Substitutions in a minibinder designed against bacterial thioredoxin

Target, bacterial thioredoxin: MAESANVITLTDDNFEDEVIGADQPVLVDFWATWCGPCRQIAPIVEELADEYEGQAKIGKVDVDENPQTAQEYGVRSIPTLLFFKDGEAKEQVVGAAGKQPLKENLEALLGQPA

Starting minibinder: SVEEFLRYVEEVERYLEEVRGKFPDNFYLMRAAARLIDELENRRYSRETRERVKRLLRELIREIRKEDPEAAAELAAELEELER

Co-folded model of the target and the binder:
Amino acid sequence: MAESANVITLTDDNFEDEVIGADQPVLVDFWATWCGPCRQIAPIVEELADEYEGQAKIGKVDVDENPQTAQEYGVRSIPTLLFFKDGEAKEQVVGAAGKQPLKENLEALLGQPA
Amino acid sequence: SVEEFLRYVEEVERYLEEVRGKFPDNFYLMRAAARLIDELENRRYSRETRERVKRLLRELIREIRKEDPEAAAELAAELEELER
């Protein structure tokens, strides 16, 4: 089934442009098709993408297809969510998380001056 | 097929032996555990095969726990559901 139109498919090839070069905070969900807990958080990630459209970017990285990105950020377990601002990873959440902790991390980055 | 699955089980067993006492690829361990659980949930296997796979899952979970205790606990809970 198609993902929300607001969730960006991130790859080894576009990660720098989409995340590092972004003018907005970016939430990156590291996942894989075989990961059950990743499916638990997928609806939450989609909700956040819709809620924060225009304010923050939400993307997903499939670690089986994009090992360079996972390795670069030291992601060794999934799900892992990284929160980027100004090209830097600012926060990390490992494991299936509820919507509220993820929302709090995004709000913290949105409250920071450019 | 059963034969393809048993070859996969042997492959995973060999991997664990090769990495014994070393730093295994955690994604490999997690992917293997997930696939083994999925196979036992969705396909029928002999009691012998099921017990072999469950033993392998326990070994995989033990290795995963060294690096990610929460992921290991979740997999252990899934394994417990299979044993009911």

All structures, and the effect of every substitution, were inferred from a model's predictions of the interface and were not measured.

(1) The first mutant carried D68L, in a loop of the binder, and was far less likely to bind than the starting design, by the model. D68 had rested against target S77 and formed a hydrogen bond with it, whereas the mutant could not be placed reliably on the target. Leucine is similar in shape to aspartate but has no polar tip, so loss of the hydrogen bond was a plausible cause. The starting design remained the parent.

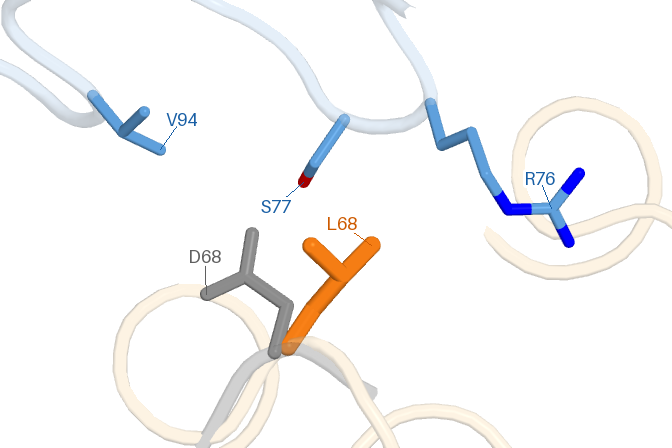
D68L laid onto the parent's pose near target R76, S77 and V94, with the old side chain in gray, the new one in orange and target residues in blue. Here and below, any dashes link polar atoms that lie close in one sampled model; the text follows the consensus of the predictions, so the two can differ.

(2) F23E, in another binder loop, was expected to enhance affinity. F23 had lain against target R76, and glutamate preserved that contact while adding a salt bridge to the same residue. Pairing a carboxylate with the positively charged end of the arginine probably accounted for the gain in this background. The mutant became the parent.

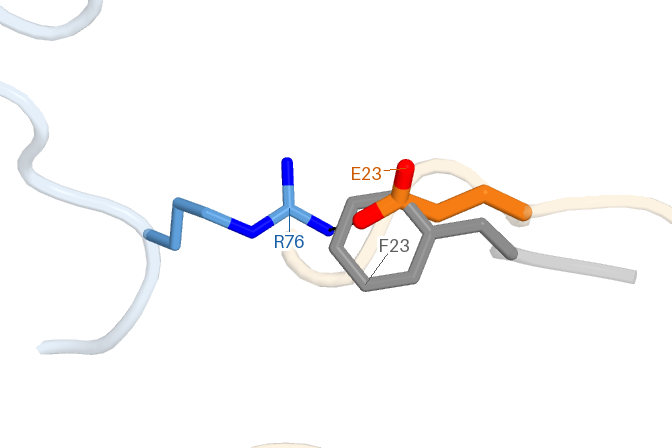
F23E beside target R76.

(3) With E23G, the model rated binding much less likely. The parent's glutamate had both touched target R76 and paired with its charge, but no dependable pose emerged for the glycine mutant. Removing the side chain would forfeit these interactions and might also loosen the loop, two effects that could not be separated. E23 was retained.

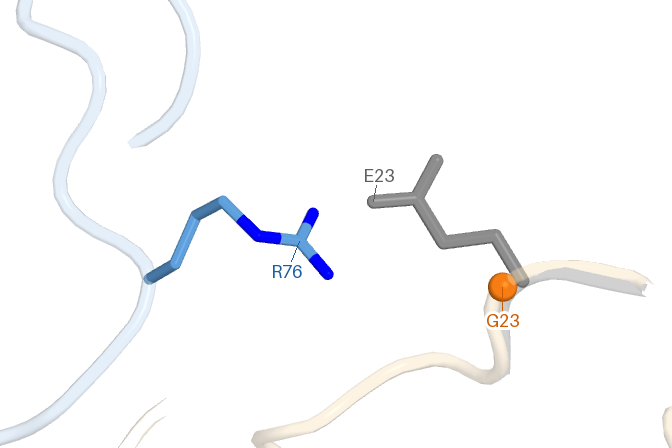
E23G superimposed on the parent's pose, with target R76.

(4) M30Q, in helix 2 of the binder, was expected to reduce affinity and was not kept. Methionine had contacted target W34 and S77, while glutamine reached only W34. Binder N26 also lost its hydrogen bond to the backbone of target R76. Although the two side chains are of similar length, a polar amide appeared less suited than a nonpolar thioether to the space beside the tryptophan.

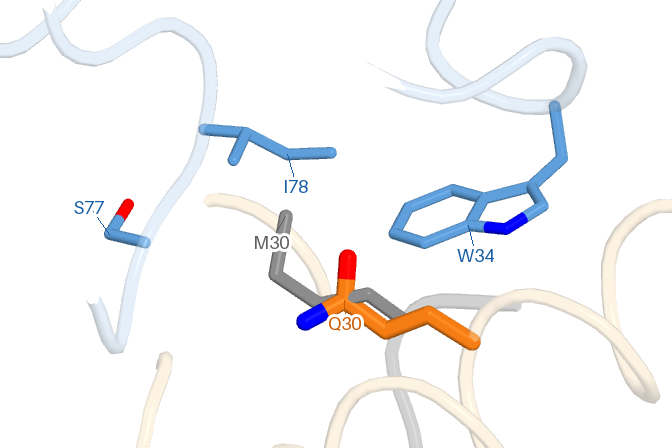
M30Q with target W34, S77 and I78.

(5) The helix 2 substitution F27L made the design far more likely to bind, according to the model. In the parent, F27 had spread across target W34, V63, V75, R76, S77 and I78. Leucine gave up W34 and V75 but held the rest. The gain therefore did not come from more extensive contact, and may have reflected an easier fit of the smaller aliphatic side chain against this largely nonpolar patch. The mutant, carrying E23 and L27, became the parent.

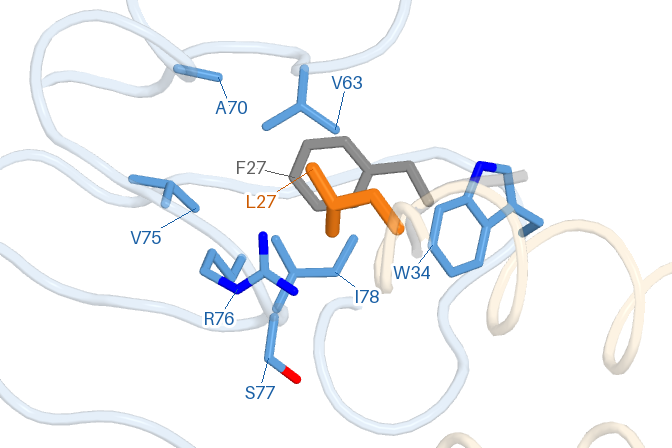
F27L among target W34, V63, A70, V75, R76, S77 and I78.

(6) A large reduction in affinity was predicted for E67W, in helix 3. E67 had lain alongside target R76 and formed a salt bridge with it. Tryptophan still touched the arginine but could not pair with its charge, and binder E23 no longer packed against R76. Aromatic bulk thus seemed a poor replacement for the acid here, and the parent was unchanged.

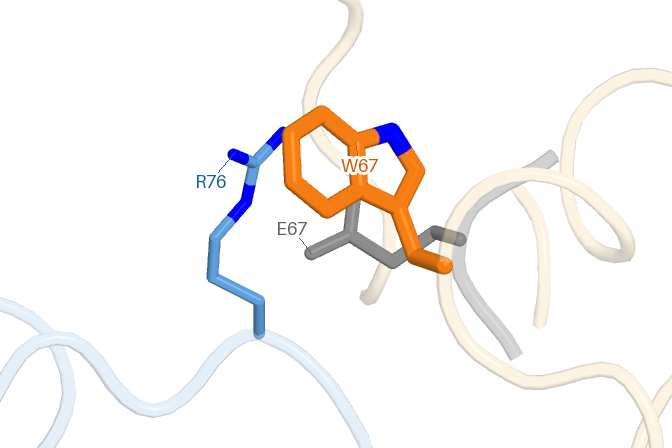
E67W next to target R76.

(7) The loop mutant P24D was less likely to bind, by the model, and was set aside. The backbone hydrogen bond from this position to target R76 persisted, and aspartate added a salt bridge to that residue. Binder N26 came into closer contact with R76, while E23 lost its packing there. The additional charge pair may have been outweighed by this rearrangement or by the loss of proline's restraint on the loop.

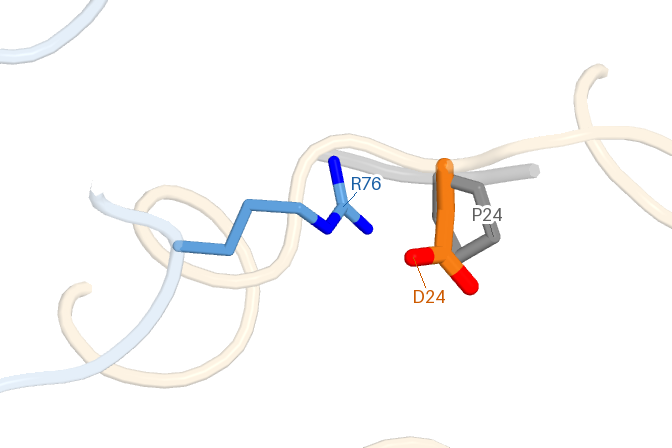
P24D and target R76.

(8) E67R was expected to reduce affinity sharply. Where glutamate had supplied both close contact and a salt bridge to target R76, arginine only grazed it, as might follow from repulsion between like charges. Together with E67W, this result suggested that the negative charge was the important feature of binder position 67. Glutamate was kept.

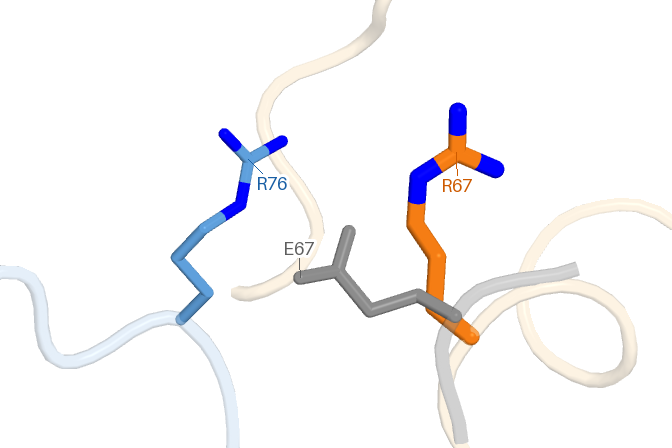
E67R shown with target R76.

(9) The model judged N26T, in helix 2, far less likely to bind than the parent. N26 had formed a hydrogen bond to the backbone of target R76, whereas threonine made only marginal contact with that residue. Threonine is also polar, but its shorter, β-branched side chain probably could not reach the backbone with suitable geometry. The substitution was not carried forward.

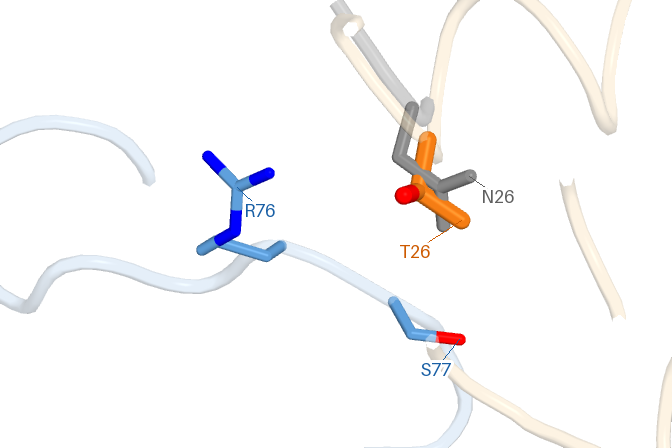
N26T near target R76 and S77.

(10) For R31W, also in helix 2, predicted affinity fell steeply. R31 had leaned against target W34 and formed a salt bridge with target D64. Tryptophan maintained the W34 contact alone. Arginine appeared to suit this position because it can lie along an aromatic ring while presenting a positive charge to a neighboring acid, and it stayed in the parent.

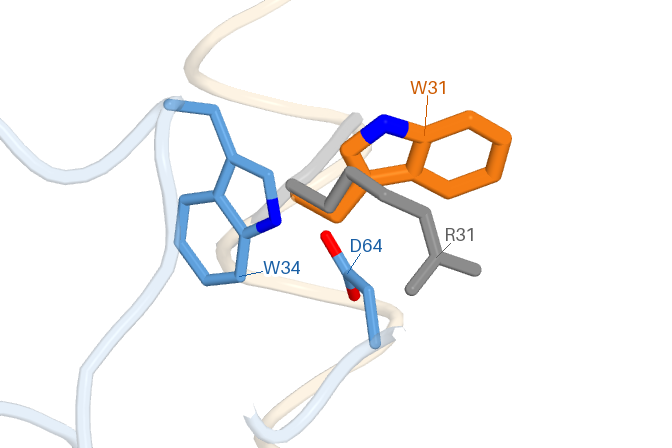
R31W with target W34 and D64.

(11) E23F, which restored the starting residue, left the modelled likelihood of binding essentially unchanged. Phenylalanine kept contact with target R76 without the salt bridge. The advantage of glutamate in mutant 2 was thus not reproduced once L27 was present, suggesting that the value of this charge pair depended on the surrounding interface. The parent retained E23.

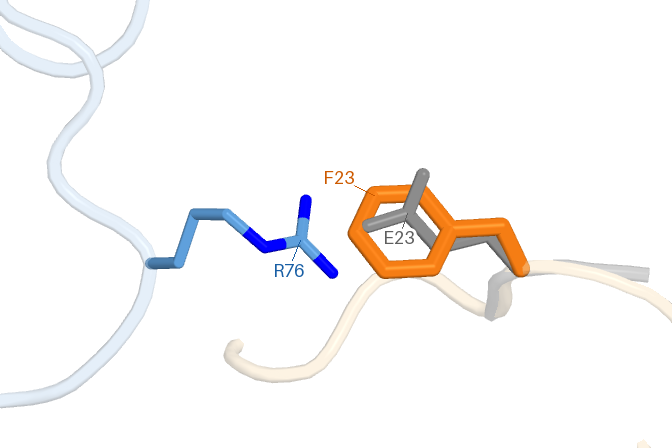
E23F alongside target R76.

(12) The helix 2 mutant A34R was much less likely to bind, by the model. Both alanine and arginine touched target W34, so the contacts did not explain the difference. One possibility was that a long, charged side chain was difficult to accommodate where a methyl group had met the indole ring. Binder A34 was kept.

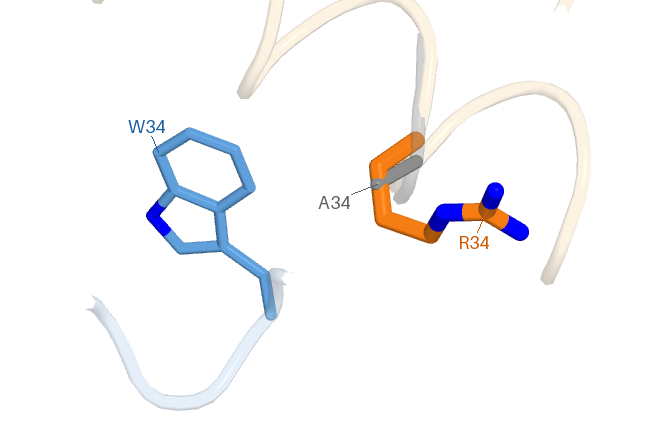
Binder substitution A34R beside target W34.

(13) D68Q was expected to weaken binding greatly and was not adopted. Glutamine kept a hydrogen bond to target S77 and added one to the backbone of target I78, but lacked aspartate's packing against S77. Elsewhere, binder N26 exchanged its side-chain hydrogen bond to the target R76 backbone for one between the two backbones and also bonded to S77, while binder L27 reached target W34. Binder E23 lost both its packing and its salt bridge with R76. The new hydrogen bonds apparently did not compensate for the missing charge and the altered arrangement around that arginine.

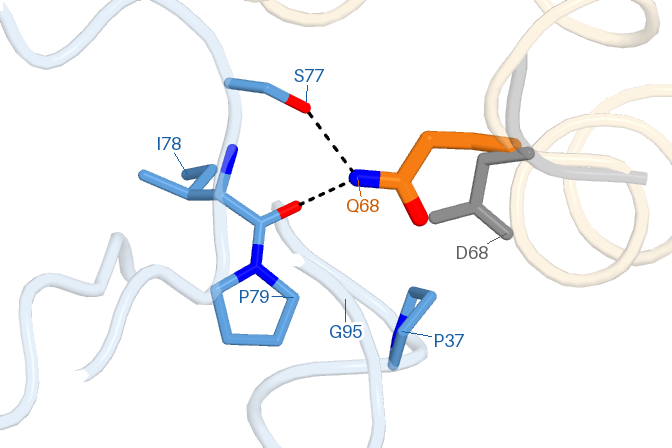
D68Q with the parent laid onto the mutant's pose, showing target P37, S77, I78, P79 and G95.

(14) L27M lowered the predicted likelihood of binding. Methionine retained leucine's contacts with target V63, R76, S77 and I78 and extended to W34 and V75, as phenylalanine had done. At the same time, binder E23 ceased to pack against target R76. A broader footprint again accompanied a poorer result, consistent with shape mattering more than reach at this position. L27 remained in the parent.

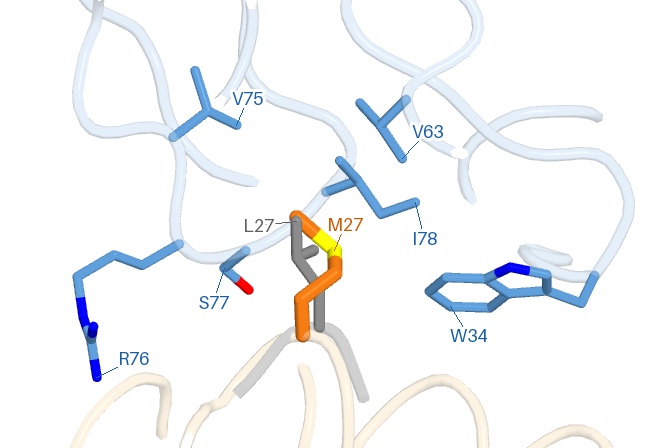
L27M among target W34, V63, V75, R76, S77 and I78.

(15) By the model, M30K made binding far less likely. M30 had sat against target W34 and S77, but the placement of the lysine mutant was too uncertain for contacts to be assigned. Taken with the milder loss for M30Q, this suggested that the site favored a nonpolar side chain and tolerated a positive charge even less than an amide. Methionine was retained.

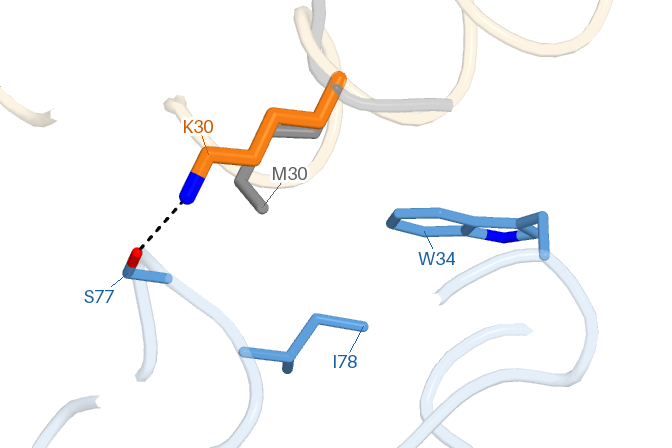
M30K shown with target W34, S77 and I78.

(16) The charge reversal D68K was predicted to reduce affinity severely. Lysine lay against target R76 and S77 but did not reproduce aspartate's hydrogen bond to S77, and binder N26 gained packing against R76. Placing a positive charge next to the target arginine may have compounded the loss of the bond. Nonpolar, neutral polar and basic replacements had all fared poorly, and D68 was kept.

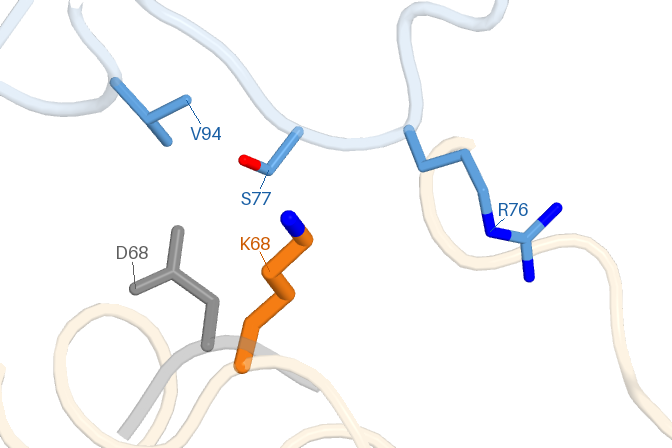
D68K near target R76, S77 and V94.

(17) E74Y, in helix 4, yielded a mutant that was more likely to bind, by the model. E74 had scarcely reached target P37, whereas tyrosine settled against both G36 and P37. Glycine and proline offer no charged partner for glutamate but can provide a compact surface for an aromatic ring, which probably explained the gain. This mutant became the parent, with Y74 joining E23 and L27.

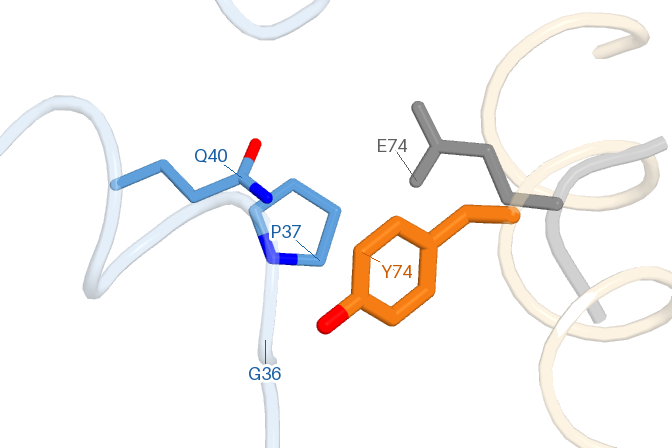
E74Y with target G36, P37 and Q40.

(18) Reduced affinity was expected for A71N, also in helix 4. Alanine had made only glancing contact with target S77, while asparagine formed hydrogen bonds to S77 and to the backbone of target I78. However, binder M30 lost the contacts it made with S77 and I78 in the parent, and binder D68 no longer packed against S77. The larger side chain seemed to gain its bonds at the expense of its neighbors, and it was not kept.

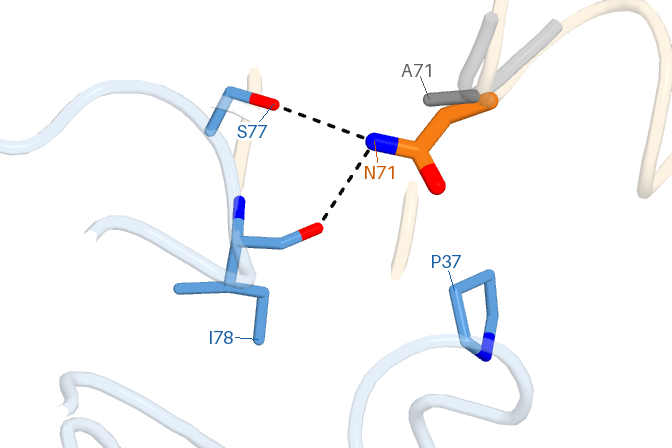
A71N beside target P37, S77 and I78.

(19) L27V was far less likely to bind than the parent, according to the model. Valine kept the contacts that leucine made in this parent with target R76, S77 and I78, and added contact with target W34 and a main-chain hydrogen bond to the R76 backbone. Binder N26 switched from its side chain to its main chain in bonding to that backbone and touched S77, and binder Y74 reached target Q40. Binder E23 lost its packing and salt bridge with R76. The shorter, β-branched residue may have drawn the binder into a less favorable arrangement, resembling that of D68Q. Leucine was retained.

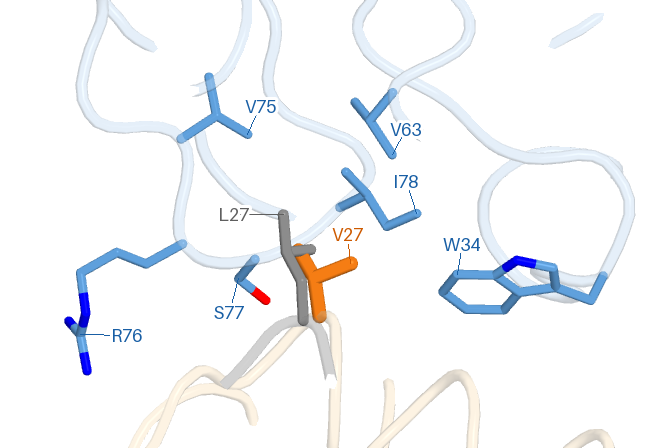
L27V among target W34, V63, V75, R76, S77 and I78.

The best design overall was mutant 17, which combined F23E, F27L and E74Y. Its interface was predicted with confidence, and the model rated it far more likely to bind than the starting design.

Final minibinder: SVEEFLRYVEEVERYLEEVRGKEPDNLYLMRAAARLIDELENRRYSRETRERVKRLLRELIREIRKEDPEAAAYLAAELEELER

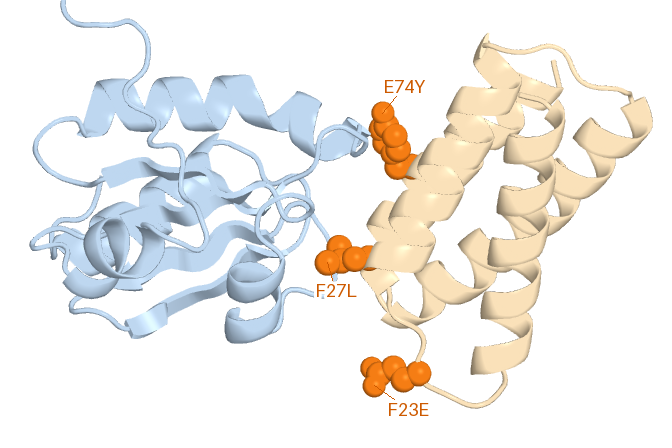
The whole final complex, with thioredoxin in pale blue, the binder in pale orange and the side chains that differ from the start as orange spheres.

The predictions favored a binder that met the target loop from R76 to I78 with acidic side chains and well-placed hydrogen bonds. Binder E67 paired with target R76, N26 bonded to the backbone of that arginine, and D68 bonded to target S77. Every replacement tried at these binder positions greatly reduced predicted affinity. Binder position 23 was more permissive, accepting glutamate or phenylalanine about equally once L27 was present, although glycine was strongly disfavored in the earlier background. Proline was preferred to aspartate at position 24.

Along binder helix 2, the model favored leucine at position 27 over phenylalanine, methionine and valine, and nonpolar methionine at position 30 against target W34, S77 and I78. It preferred arginine at position 31, spanning target W34 and D64, and a small alanine at position 34 beside the same tryptophan. In helix 4, tyrosine at position 74 extended the interface over target G36 and P37, while alanine was preferred to asparagine at position 71.

The predictions argued against replacing the acids at binder positions 67 and 68, introducing polarity or charge at position 30, and placing a long, charged residue at position 34. Added contacts were not a reliable guide by themselves, since mutants that gained them while disturbing existing interactions around target R76 and S77 were expected to bind less well.